# Editing a minibinder against phosphoglycerate mutase

The surface covered by this 68-residue minibinder consists mainly of two helices and a neighbouring loop, with hydrophobic side chains set among charged ones. It belongs to the 2,3-bisphosphoglycerate-dependent phosphoglycerate mutase of Paenibacillaceae.

Target sequence: MKQIYFVRHCKAIDQEPEARLTEEGIRQALELAEFLKNKNIEYIISSPFERAIHTIKPLSKMIPCEIHIDNRLQERILSRAPLDNWMEILEQSYVNYELKLDGGDSSTEAVERGMSVVREMIARPEKSICVVTHGALLSLLIRQFNKEFGFEDWKKLSNPDVYKLEIQGDQAFIERVWKPWSGPK

Starting binder: RSSSSSDDDDAYREVLRQYQLLLSLIQRRYDDDDDDDDDEAFLALIELWRKHRPEIEAYFSGEEVFSR

Computed backbone of the complex, before any changes:
């Protein structure tokens, strides 16, 4: 039986690739490590963005396990240019997978790159794997295993969030396994 | 404010301050990429956090929330 833990990064200061975790984000990363330390994680792969790497760094040192970086796990890009209506566009992208703005990816393209990683992780010998990414991409990956997961569910994702994919033969099951902490500090 | 309530508030703020200091020390270690000694220091700080986490959590959660 294969298990893949999908992790949305902890609270960050900003959306820039080099943006760091907040102090609350550091607390969240420590709590995340306590949650994951007994899940027998043998392989960690992460978005190259600082907030993703820093989310999983406490776990990586604790168990220990190297963090492997993969650009395919970067956040979804809706448009090269800032969008005033980005949330409306994101919502539409769950219905029209081919919706694509200049410099952005369509949902089809985002799923292709994210699922190429997931398929590689399924093929690996490790039985328990951790995949660290971002909210919009995570929602599309979850949707590949639960077609009911859409825009309203994306809005309910927390920082961090953890979904466990279990693969047993030809059966796959995905479920949320994280409970958000009460209040920020 | 009553002195008993004031003393509890002071203890709460001190625990919060120590916890935030510990988090900031942990955060500074994130930038140490390639040294086993830096990993040891990072793990030592995480272990200190783990050791005191139940006490800190109890202090900030139900009892502290209702007393604030």
């Amino acid at each position: 039986m294969k298990q893949i833990y999908f992790v949305r990064h902890c609270k960050a200061i900003d959306q820039e690739p080099e943006a760091r975790l907040t102090e609350e984000g550091i607390r969240q990363a420590l709590e995340l490590a306590e949650f994951l330390k007994n899940k027998n994680i043998e392989y960690i792969i992460s978005s190259p963005f600082e907030r993703a790497i820093h989310t999983i760094k406490p776990l990586s040192k604790m168990i220990p396990c190297e963090i492997h970086i993969d650009n395919r796990l970067q956040e979804r890009i809706l448009s090269r240019a800032p969008l005033d209506n980005w949330m409306e566009i994101l919502e539409q992208s769950y219905v029209n997978y081919e919706l694509k703005l200049d410099g952005g990816d369509s949902s089809t393209e985002a799923v292709e790159r994210g699922m190429s990683v997931v398929r590689e992780m399924i093929a690996r010998p490790e039985k328990s794997i951790c995949v660290v990414t971002h909210g919009a991409l995570l929602s599309l990956l979850i949707r590949q295993f639960n077609k009911e997961f859409g825009f309203e569910d994306w809005k309910k994702l927390s920082n961090p969030d953890v979904y466990k994919l279990e693969i047993q033969g030809d059966q796959a099951f995905i479920e949320r396994v994280w409970k958000p902490w009460s209040g920020p500090k | 404010r009553s002195s008993s309530s004031s003393d509890d508030d002071d203890a709460y703020r001190e625990v919060l301050r120590q916890y935030q200091l510990l988090l900031s020390l942990i955060q500074r270690r994130y930038d140490d990429d390639d040294d086993d000694d830096d990993d040891e220091a990072f793990l030592a700080l995480i272990e200190l956090w783990r050791k005191h986490r139940p006490e800190i959590e109890a202090y900030f959660s139900g009892e502290e929330v209702f007393s604030r």

All structures and outcomes here are predictions, with no binding measurements behind them. Each design was made from, and compared with, the best so far, called the parent.

## Design 1: I26V/D39N

I26V/D39N came out behind in the prediction. In the parent, binder Ile26 rested on target Leu30, and binder Asp39 formed a salt bridge with target Lys61. Valine is shorter and asparagine uncharged, so either contact may have suffered, but the variant could not be placed reliably.

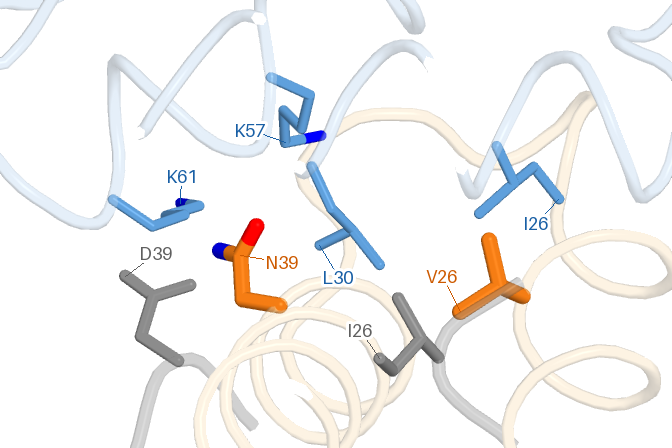
D39N and I26V, with old side chains in gray, new ones in orange, and target Ile26, Leu30, Lys57 and Lys61 in blue. Here and below, any dashes link polar atoms that lie close in one sampled model; the text goes by what most predictions agree on, which may be fewer bonds.

## Design 2: I26K/Y30E

The prediction put I26K/Y30E behind, with no dependable pose. Binder Tyr30 had lain against target Ile26, His54, Lys57 and Pro58, and binder Ile26 against target Leu30. Charged replacements probably suited this partly hydrophobic patch poorly.

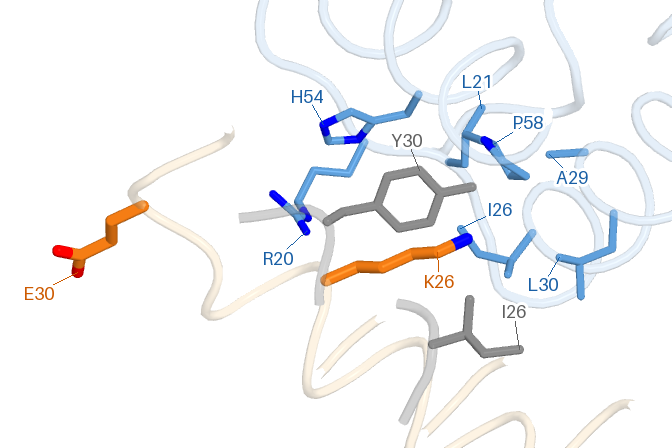
Y30E and I26K laid onto the parent's pose, near target Ile26, Leu30, His54 and Pro58.

## Design 3: L23M/D32N

L23M/D32N finished level with the parent and was not kept. Methionine settled against target Ile26, which leucine had only grazed, while position 32 lost a marginal contact with target Lys57.

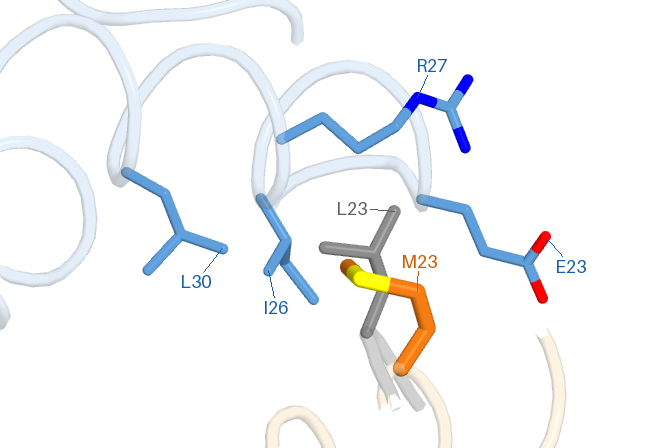
L23M beside target Glu23, Ile26, Arg27 and Leu30.

## Design 4: D39Q/R50Y

D39Q/R50Y also came out about even, leaving the parent in place. Glutamine replaced the salt bridge to target Lys61 with a hydrogen bond. Tyrosine gave up a bridge to target Glu34, instead hydrogen-bonding to Glu34 and Lys37 and touching Met62. The pose shifted, and gains and losses may have cancelled.

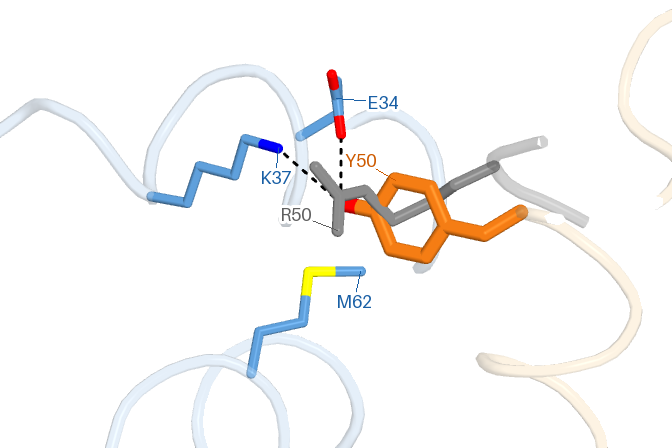
R50Y with target Glu34, Lys37 and Met62.

## Design 5: S4E/E57R

S4E/E57R came out far ahead in the prediction and became the parent. Binder Glu57 had sat near the likewise negative target Glu31, whereas arginine formed a salt bridge with it. Turning repulsion into attraction is the likeliest explanation, since position 4 made no lasting contact before or after. However, the edits were not tested separately, and the pose shifted too.

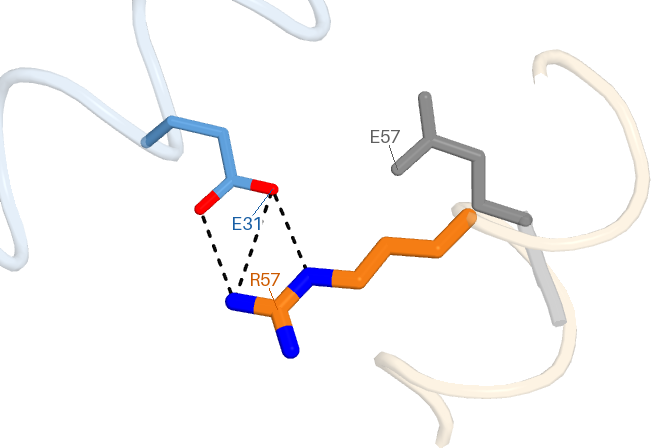
E57R and target Glu31, with the old binder laid onto the new pose.

## Design 6: Q27S/L43D

Q27S/L43D moved ahead in the prediction, and both edits were carried forward. Glutamine had hydrogen-bonded to the target loop at Arg20 and Leu21; serine instead leaned on Thr22. Aspartate kept leucine's contact with target Lys61 and added a salt bridge, plausibly a better match for lysine's charged tip. In the shifted pose, binder Ile26 also met target Ile26.

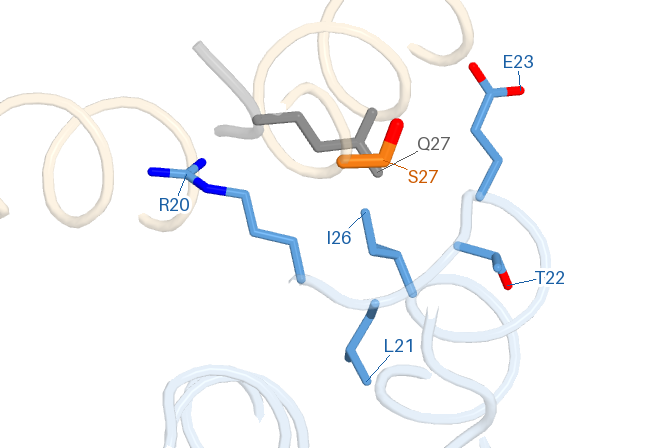
Q27S beside target Arg20, Leu21 and Thr22.

## Design 7: I26T/I46M

I26T/I46M fell far behind in the prediction. Threonine kept a backbone hydrogen bond to target Arg20 but lost the hydrophobic contact with target Ile26. Methionine still touched target Met62 but exchanged Pro58 and Lys61 for Leu30. The binder adopted a different pose, suggesting that one or both isoleucines had helped seat it.

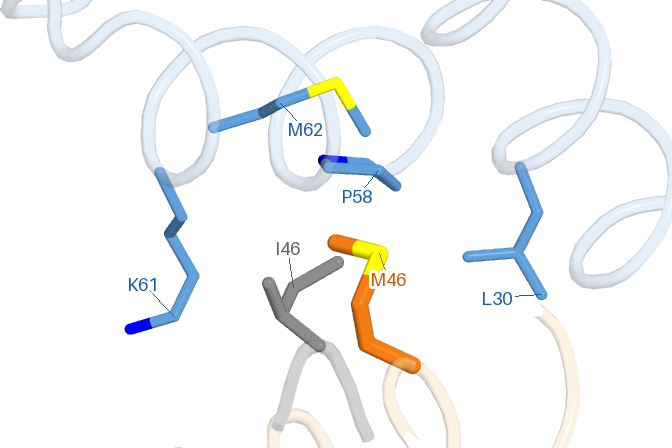
I46M among target Leu30, Pro58, Lys61 and Met62.

## Design 8: R29M/F60D

R29M/F60D roughly tied with the parent and was set aside. Methionine lay against target Arg20, which arginine had only brushed, and aspartate added a salt bridge to the contact phenylalanine had made with target Arg27. The contacts do not explain why no gain followed.

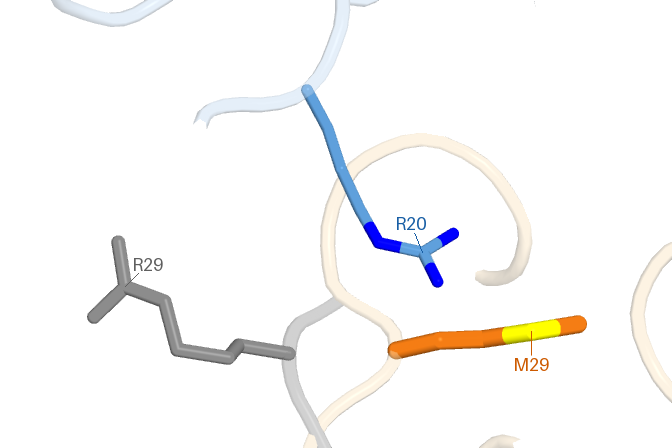
R29M and target Arg20, with the old binder laid onto the new pose.

## Design 9: D38E/R53W

The prediction left D38E/R53W far behind. Like aspartate, glutamate bridged to target Arg20 and sat near Glu50, and it also reached His54. Tryptophan found no stable contact, whereas binder Arg53 had paired with target Glu34. Losing that salt bridge seems the more likely cost.

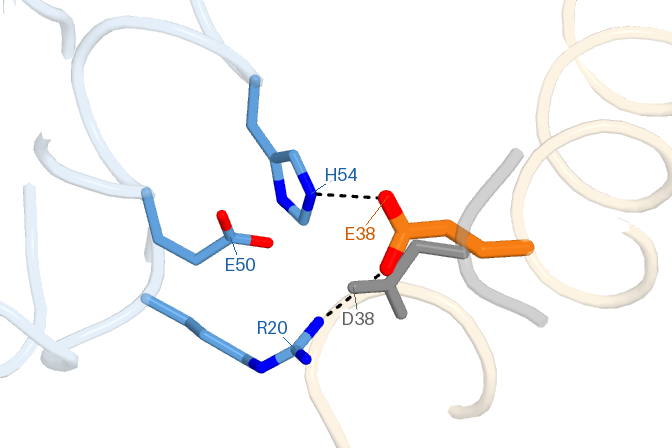
D38E with target Arg20, Glu50 and His54.

## Design 10: L23I/L25K

L23I/L25K made no real difference, so the parent stayed. Isoleucine covered target Glu23 and Ile26 as leucine had, and position 25 only skimmed target Arg20 with either side chain.

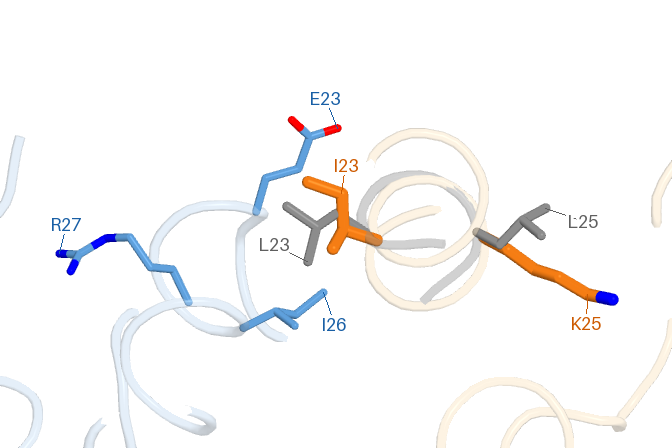
L23I and L25K, with target Glu23, Ile26 and Arg27.

## Design 11: I26N/L45W

With I26N/L45W, the binder dropped far behind in the prediction. Asparagine lost isoleucine's contacts with target Arg20 and Ile26. Tryptophan touched target Ile26 as well as leucine's old partner, Leu30, in a different overall pose. Added polarity, added bulk or both may have unseated the binder.

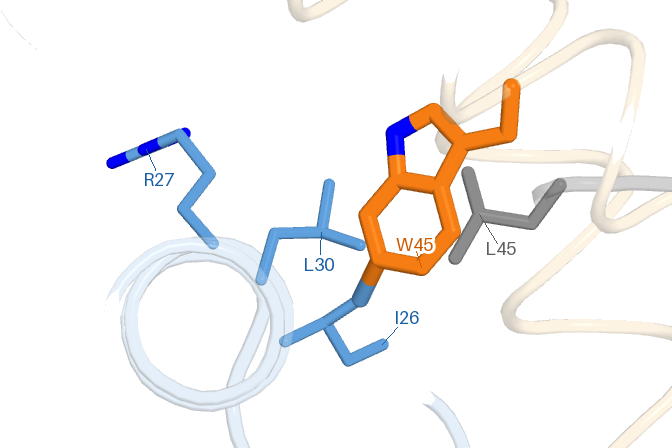
L45W near target Ile26, Arg27 and Leu30.

## Design 12: F42M/L45K

F42M/L45K came out far behind in the prediction and gave no trustworthy pose. Binder Phe42 had spanned target His54, Lys57, Pro58 and Lys61, while binder Leu45 covered target Leu30. Removing a broad ring and bringing a charge to a hydrophobic contact could each have hurt.

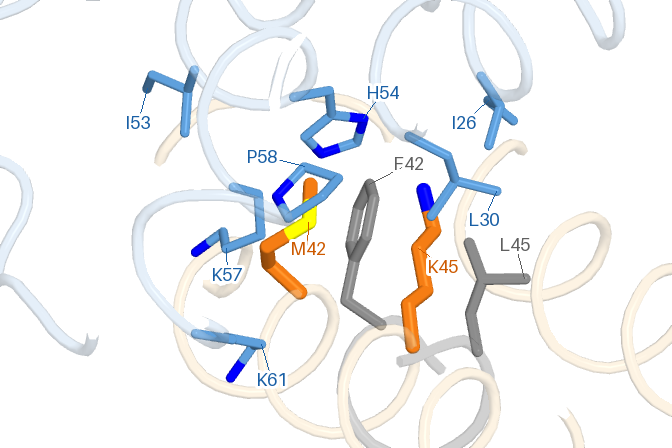
F42M and L45K laid onto the parent's pose, near target Leu30, His54, Lys57, Pro58 and Lys61.

## Design 13: L45E/R50I

L45E/R50I likewise ended far behind in the prediction, its placement uncertain. Glutamate was probably a poor substitute for leucine against target Leu30, and isoleucine's side chain cannot make the hydrogen bond that arginine had offered the backbone of target Lys61.

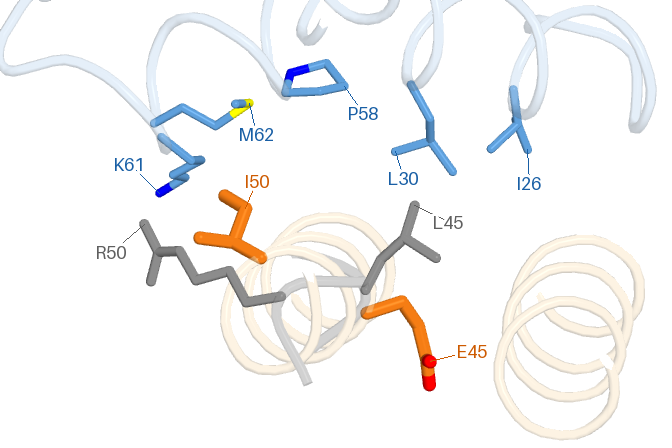
R50I and L45E, with target Leu30, Pro58, Lys61 and Met62.

## Design 14: Y19F/F60Y

Y19F/F60Y came out ahead in the prediction and became the parent. Binder Phe19 nestled against target Arg27 and Leu30, which tyrosine had scarcely reached. Position 60 stayed on target Arg27, now joined by binder Leu23. Shedding the hydroxyl at position 19 may have allowed closer packing, though either edit could have contributed.

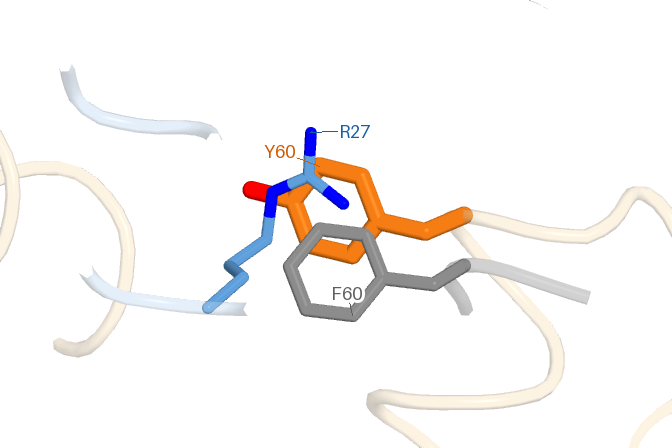
F60Y beside target Arg27.

## Design 15: L23F/R50M

L23F/R50M landed far behind in the prediction. Phenylalanine kept leucine's target partners, and methionine reached target Lys61 and Met62, where this parent's arginine had no persistent contact. But the pose shifted, separating binder Phe19 from target Arg27 and breaking a hydrogen bond to target Leu21 and a salt bridge to Lys61. The larger ring may have forced that movement.

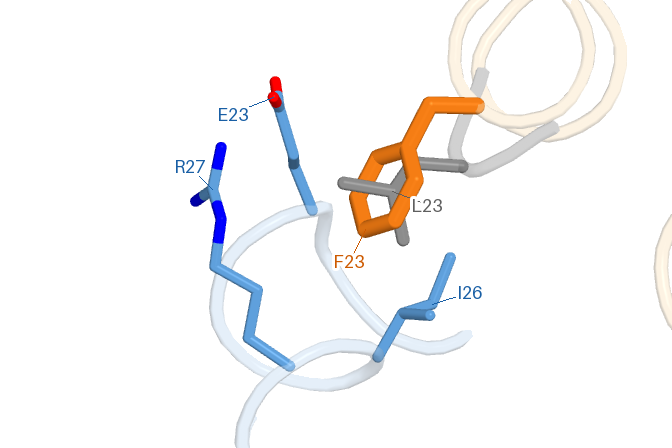
L23F against target Glu23, Ile26 and Arg27.

## What this target wants from a binder

The best overall was design 14, carrying S4E/Y19F/Q27S/L43D/E57R/F60Y and finishing far ahead of the start in the prediction.

Final binder: RSSESSDDDDAYREVLRQFQLLLSLISRRYDDDDDDDDDEAFDALIELWRKHRPEIRAYYSGEEVFSR

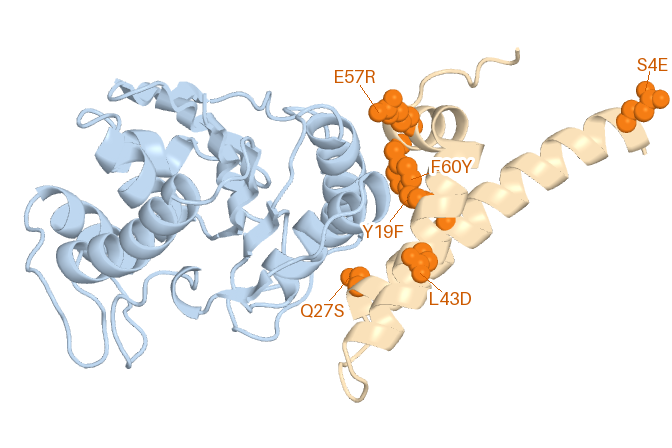
The final complex, with the target pale blue, the binder pale orange and side chains changed from the start as orange spheres.

The predictions favored a hydrophobic centre: binder Phe19, Leu23, Ile26, Leu45 and Trp49 over target Ile26 and Leu30, and binder Phe42 and Ile46 around target Pro58. Position 23 tolerated methionine or isoleucine.

Around that centre they favored complementary charges, with binder Arg53 and Arg57 facing target Glu34 and Glu31, and binder aspartates 38, 39 and 43 facing target Arg20, Lys57 and Lys61.

They disfavored an acid beside target Glu31 and, on the binder, smaller or polar residues at 26, charge or great bulk at 45, and tryptophan at 53. Because the edits came in pairs, each of these single-position preferences remains an inference.